Side-chain replacements in a nanobody against a DUF1573 protein

The target is a DUF1573 domain-containing protein from the Bacteroidota/Chlorobiota group.

Target sequence: MKRIIILTILTIFCLNNTVSAQWGGNNATLSSGKDANVQWEKTIIDIGTIKQYNPTQAIFQFKNIGGKPIIITNAKGSCGCTDIDYPKKPILPGETTEIVVTYDAEITGVFNKTVTLTMNIEKSSQILHLKGIVVK

Starting nanobody, numbered sequentially along the chain: DVQLVESGGGLVQAGGSLGLSCAASGTTFRVYSAGWYRQAPGKQREMVATSYDGFPPIYADSAKGRFTISRDNAKNTVYLQMNSLKPEDTAVYYCNYKFKTPGGVLLDYWGQGTQVTVSS

Computed backbone of the complex, before any changes:
Amino acid sequence: MKRIIILTILTIFCLNNTVSAQWGGNNATLSSGKDANVQWEKTIIDIGTIKQYNPTQAIFQFKNIGGKPIIITNAKGSCGCTDIDYPKKPILPGETTEIVVTYDAEITGVFNKTVTLTMNIEKSSQILHLKGIVVK
Amino acid sequence: DVQLVESGGGLVQAGGSLGLSCAASGTTFRVYSAGWYRQAPGKQREMVATSYDGFPPIYADSAKGRFTISRDNAKNTVYLQMNSLKPEDTAVYYCNYKFKTPGGVLLDYWGQGTQVTVSS
Repeated sequence: MKRIIILTILTIFCLNNTVSAQWGGNNATLSSGKDANVQWEKTIIDIGTIKQYNPTQAIFQFKNIGGKPIIITNAKGSCGCTDIDYPKKPILPGETTEIVVTYDAEITGVFNKTVTLTMNIEKSSQILHLKGIVVK
Repeated sequence: DVQLVESGGGLVQAGGSLGLSCAASGTTFRVYSAGWYRQAPGKQREMVATSYDGFPPIYADSAKGRFTISRDNAKNTVYLQMNSLKPEDTAVYYCNYKFKTPGGVLLDYWGQGTQVTVSS
């Protein structure tokens, strides 16, 4: 039987995960100063305790605070366990956009994964952190 | 239609080895991951090994050092080499493929299962 892992659950899980997203804002200030062209809402998201084999999304947002369009040319996780959905179109000056990261939760225990985005800006490498705990 | 064909199961003595294979057909979508899961009687299905495209594979703690996952992309086939088998490895082994559509949707497919029995 075919299974479709549908990212359309985004709206439902966004509401359920909003508490974790609020805490990530404080962690964003620990990443220190804004890059010249980007302002992240959060660069670290803790998705809390999740069940094994239940893929869970985290949403990272940034604003283009530069004067030129931003293009994300690549996105890669530290592990294939993160599926990364990012905009392929240019992000215009003043525009806010999202990076949706889905963690597959295949391994139990504490996790700390990274996502590296490559952008057409001077500081081209942007690093995001996704952490939490997987239980049975 | 996506089809997964598993083979290689059987009866083996403790300390022995088995190789499993699973061939996927019926799609041109990109393989996101291919892996092996197992389910012993009375237990939940658990991950044994997963091969992601472009990354080192991951293994359950129970499999590390004894089991090796590999892929032949030309044949669209995933393998599990199981060495130093123990009676607790006795289970039905399922292959799993996840394909990524051009629209970014992951499609998840499972094989029928192949029995592995390790006698003491």

All structures and effects here are model predictions, and none has been tested experimentally.

The first variant carries V105L in the binder's CDR3, and the bottom line is that predicted binding is about the same. Neither valine nor the longer leucine makes a lasting contact with the target, so the extra hydrophobic surface probably has nothing to settle against. The starting design remains the parent, the best design so far and the basis for the next variant.

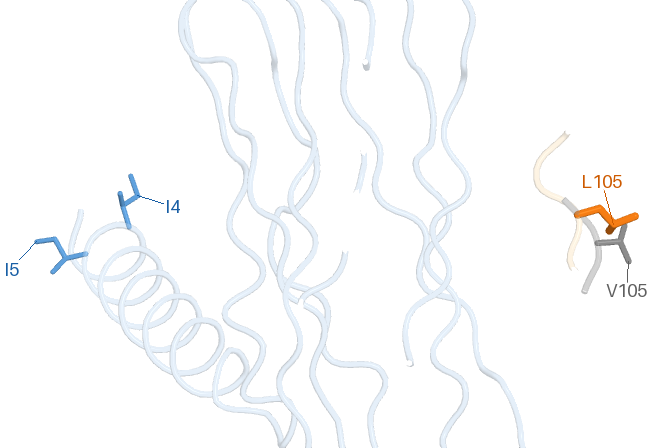
V105L is shown with target I4 and I5, with the old side chain in gray, the new one in orange and target residues in blue. Dashes in these pictures mark polar contacts in a single prediction; the text goes by what most predictions agree on, which may be fewer bonds.

Computed against the parent, Y52R in CDR2 is strongly negative for binding. The binder's Y52 rests against target G80 and C81 and hydrogen-bonds to target D104. Arginine might seem a natural partner for that aspartate, but the variant has no reliable predicted placement on the target. A flexible, charged chain probably cannot stand in for a flat ring with a precisely held hydroxyl.

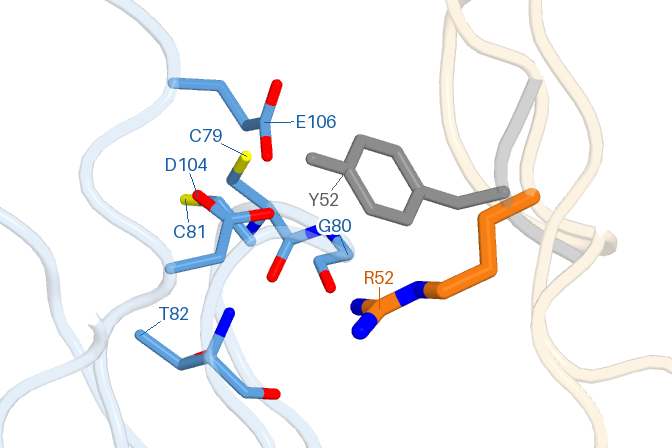
Y52R is overlaid on the parent's pose near target G80, C81, D104 and E106.

The F55H form of the binder, also altered in CDR2, is predicted to grip the target far less tightly. F55 lies along target K76 through G80, a stretch whose glycines leave the backbone accessible to a flat ring. With histidine, no convincing complex emerges. Its smaller, more polar ring may cover this surface poorly.

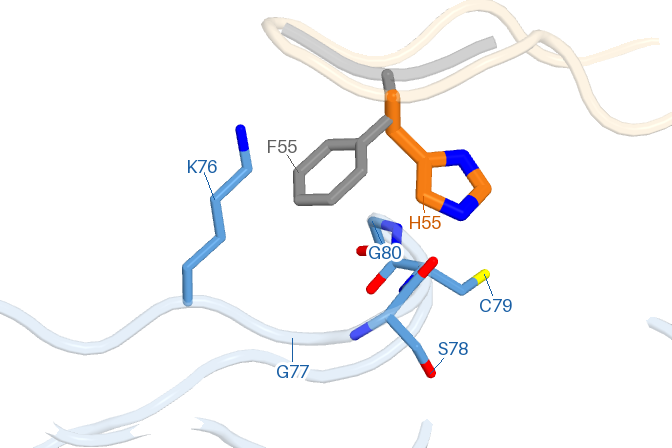
F55H is overlaid on the parent's pose along target K76 through G80.

Now, when it comes to K100R in CDR3, predicted binding gets better. The lysine forms a salt bridge with target D83. Arginine keeps that bridge, packs against the same residue, and adds a salt bridge to target D85 and a hydrogen bond to the backbone of target I84. Its broad guanidinium group can reach several oxygen atoms at once, which plausibly suits this acidic strand.

Elsewhere, binder Y32 gains hydrogen bonds to target D104 and the backbone of target C81, while binder Y37 and M47 lose their packing against target E106 and I107, respectively. The benefit may therefore involve a small shift of the whole interface. K100R is carried forward in the new parent.

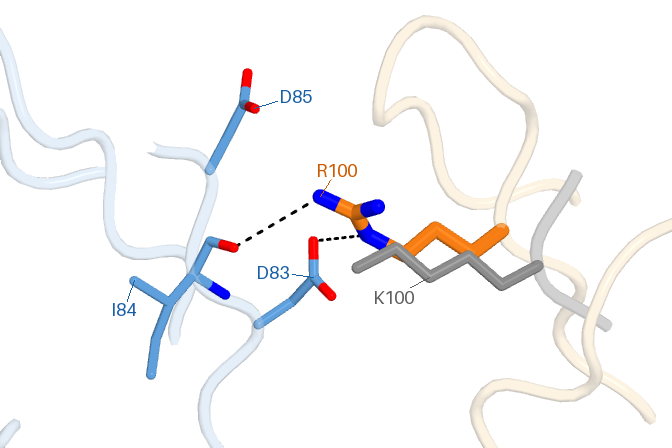
K100R is shown with target D83, I84 and D85.

The bottom line on R100V, at the same position, is much poorer predicted binding. Valine is short and uncharged, so it cannot reproduce arginine's salt bridges to target D83 and D85 or its hydrogen bond to the target backbone. The variant cannot be placed with confidence, which suggests that the long, positive side chain is an anchor.

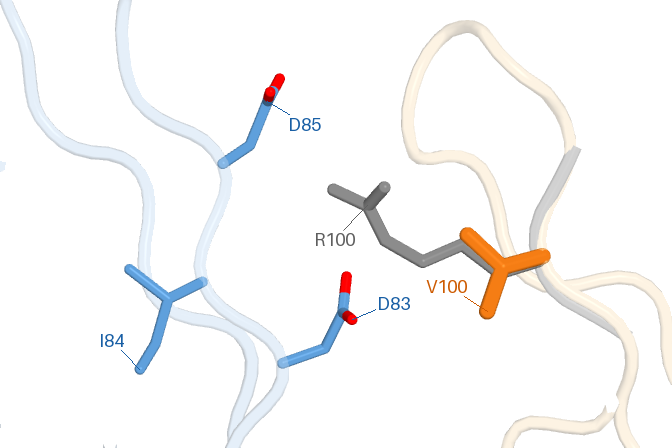
R100V is overlaid on the parent's pose beside target D83, I84 and D85.

For F55R in CDR2, the computed outcome against the parent is strongly negative. The parent's phenylalanine covers target K76, G77, C79 and G80, whereas the arginine variant finds no dependable binding arrangement. Loss of the ring is a likely cause, and a positive charge near target K76 may add repulsion.

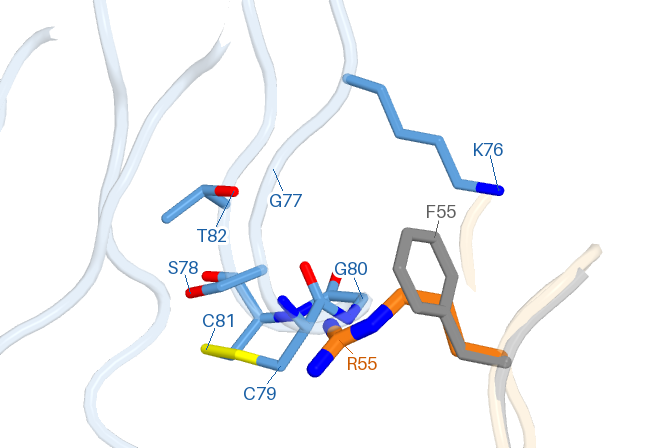
F55R is overlaid on the parent's pose along target K76 through T82.

The Y52W form of the binder is expected to hold the target much more loosely. In this parent, the CDR2 tyrosine touches target G80, C81 and D104 and hydrogen-bonds to that aspartate. Tryptophan keeps the aromatic character, yet gives no trustworthy complex. It may be too bulky, and it lacks the hydroxyl.

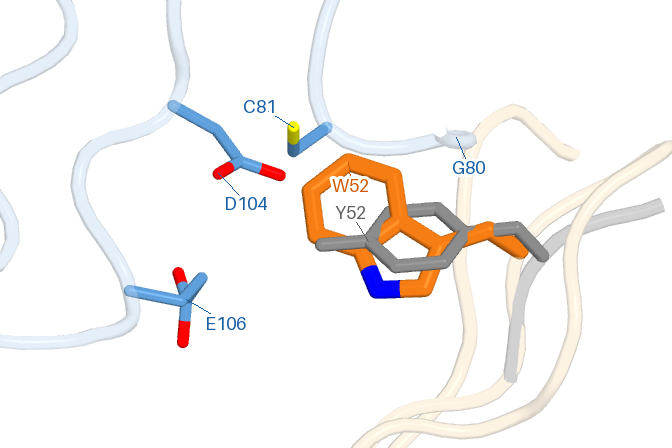
Y52W is overlaid on the parent's pose near target G80, C81, D104 and E106.

When it comes to Y52S, modelled binding gets far worse. Serine offers a hydroxyl without a ring, and the binder's position on the target becomes uncertain. So short a side chain probably can neither reach target D104 nor fill the space against target G80 and C81.

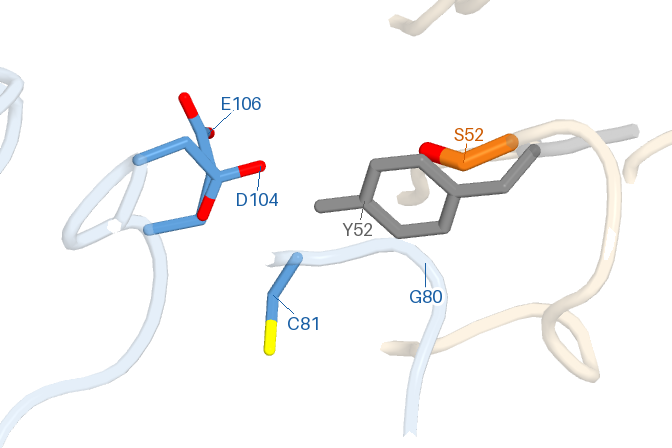
Y52S is overlaid on the parent's pose near target G80, C81, D104 and E106.

For F55Y in CDR2, the bottom line is improved predicted binding. Tyrosine preserves the ring's contacts with target K76, G77, C79 and G80 and adds a hydrogen bond to the backbone of target G77. The neighbouring binder residue, G54, also gains a hydrogen bond from its backbone to target K76. The likely lesson is that adding a polar group pays when the existing fit is preserved and a partner lies within reach. The parent now carries F55Y/K100R.

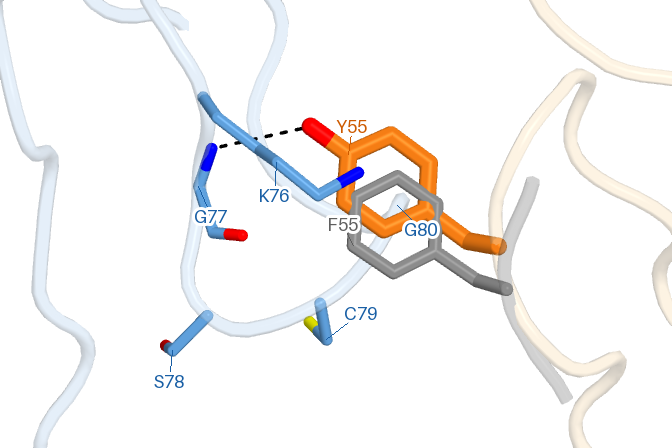
F55Y is shown along target K76 through G80.

Computed against this parent, D108N in CDR3 is strongly negative for binding. Neither aspartate nor asparagine has a persistent contact with the target, so direct contacts do not explain the result. Elsewhere, binder Y32 loses its hydrogen bond to the backbone of target C81, along with its hydrogen bond and packing with target D104. Binder Y37 and M47 regain their packing against target E106 and I107. Removing the charge may alter how CDR3 sits and so shift the interface, but that is an inference.

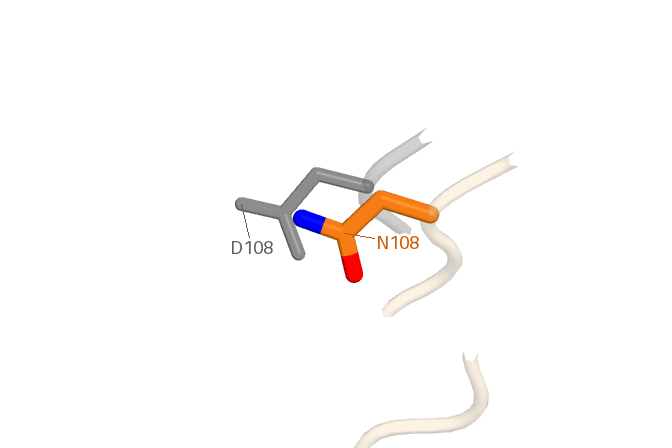
D108N is shown with no target residue close enough to be drawn.

The L106D form of the binder is predicted to grip the target far less tightly. This CDR3 leucine nestles against target P55 and D83, and with aspartate there is no well-defined complex. The replacement removes nonpolar surface and would put a negative charge beside target D83, either of which could account for the loss.

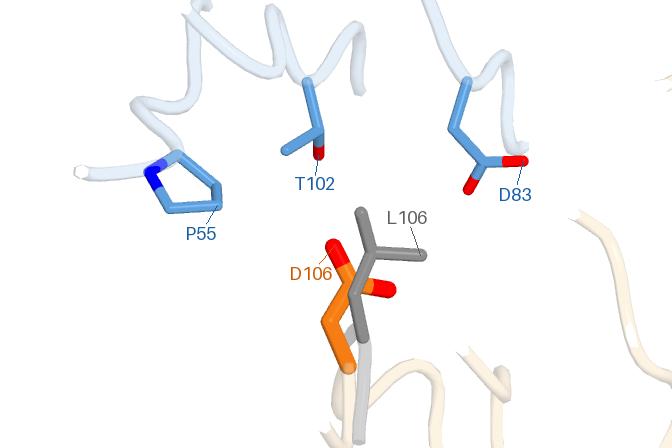
L106D is overlaid on the parent's pose near target P55, D83 and T102.

As for G104A in CDR3, predicted binding stays about where it was. The binder's glycine makes a backbone hydrogen bond to target T102. Alanine's backbone bonds to target Q57 instead, and the residue touches target D85 and V100. This looks like an even exchange of contacts, and the parent keeps its glycine.

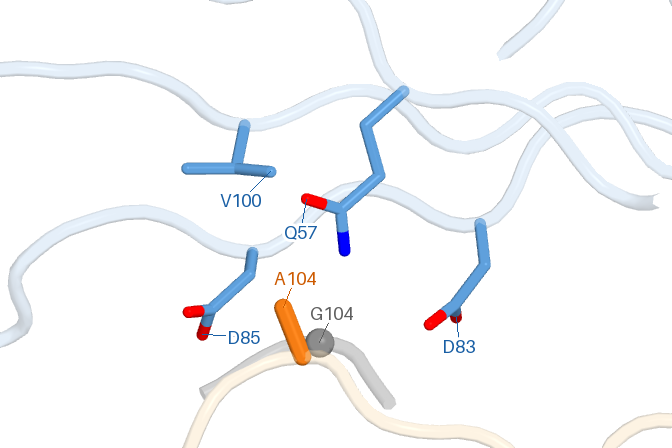
G104A is shown with target Q57, D83, D85 and V100.

The bottom line on Y55N in CDR2 is much poorer computed binding. Tyrosine both covers target K76, G77, C79 and G80 and hydrogen-bonds to the G77 backbone. Asparagine can form hydrogen bonds too, but lacks the reach and the broad face, and the variant has no reliable placement. Together with histidine and arginine, it points to a need for a six-membered aromatic ring here.

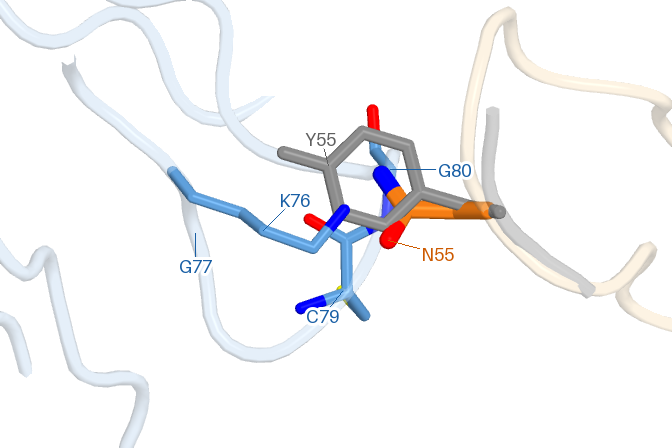
Y55N is overlaid on the parent's pose near target K76, G77, C79 and G80.

Y52W, this time computed against the F55Y/K100R parent, is strongly negative for binding. The tyrosine still sits against target G80 and C81 and bonds to target D104, while tryptophan again yields no credible complex. The added hydrogen bonds at binder positions 54 and 55 apparently do not make up for it.

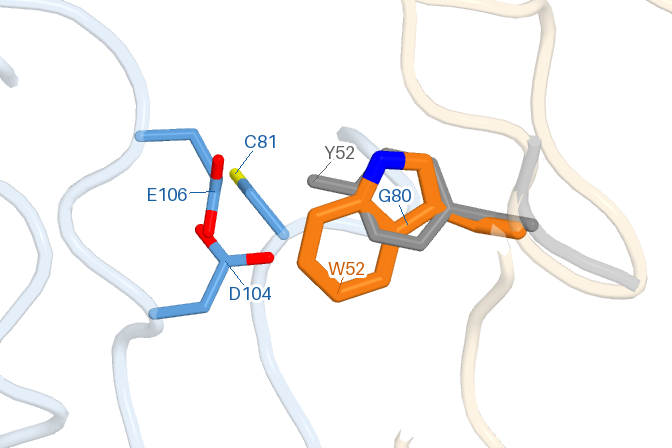
Y52W is overlaid on this parent's pose near target G80, C81, D104 and E106.

Now, when it comes to Y52N, predicted binding gets far worse. Asparagine could in principle donate a hydrogen bond to target D104, but is probably too short to do so while covering target G80 and C81 as tyrosine does. No settled binding arrangement emerges, and Y52 stays.

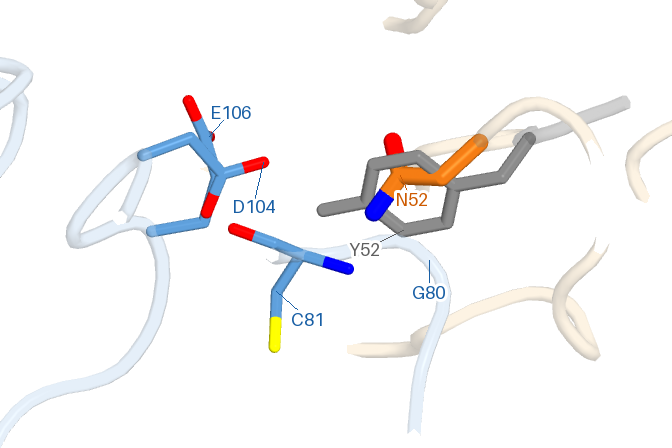
Y52N is overlaid on the parent's pose near target G80, C81, D104 and E106.

The best design overall is F55Y/K100R, which has a confidently modelled interface and is predicted to bind far better than the starting nanobody.

Final sequence: DVQLVESGGGLVQAGGSLGLSCAASGTTFRVYSAGWYRQAPGKQREMVATSYDGYPPIYADSAKGRFTISRDNAKNTVYLQMNSLKPEDTAVYYCNYKFRTPGGVLLDYWGQGTQVTVSS

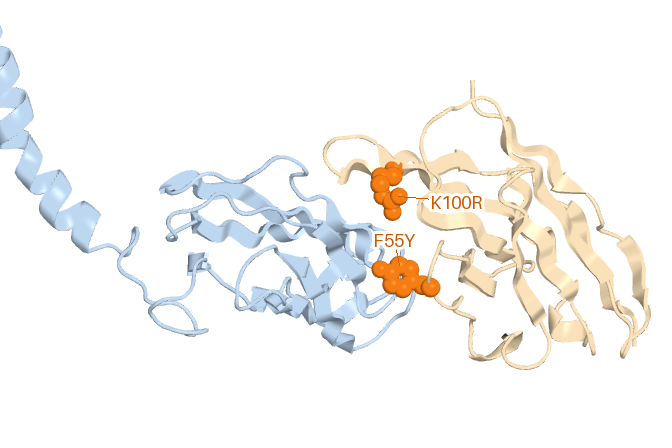
The whole final complex is shown with the target in pale blue, the binder in pale orange and the F55Y/K100R side chains as orange spheres.

Against this target, the predictions favor tyrosines along the glycine-containing stretch from target K76 to C81. Binder Y52 combines ring packing with a hydrogen bond to target D104, and larger, smaller and charged replacements all fare badly. Binder position 55 accepts phenylalanine but does better with tyrosine, which also bonds to the target backbone. Histidine, arginine and asparagine are best avoided there.

Around target D83, the predictions favor a long, positive side chain at binder position 100, with arginine ahead of lysine and valine far behind. The salt bridge to D83 persists in the final design, whereas those contacts first gained with target I84 and D85 do not. Nearby, binder position 106 is better served by nonpolar leucine than by aspartate. Binder D108 is worth keeping despite its lack of steady target contact, while G104A and V105L make little predicted difference.

The rest of the modelled interface includes binder Y32 against target G80, C81, D83 and D104, binder Y37 and M47 against target Y53, and binder I58 against target I107. Binder Y37 also hydrogen-bonds to target E106, which forms a salt bridge with binder K98. No variant changes these binder positions, so their side-chain preferences remain open.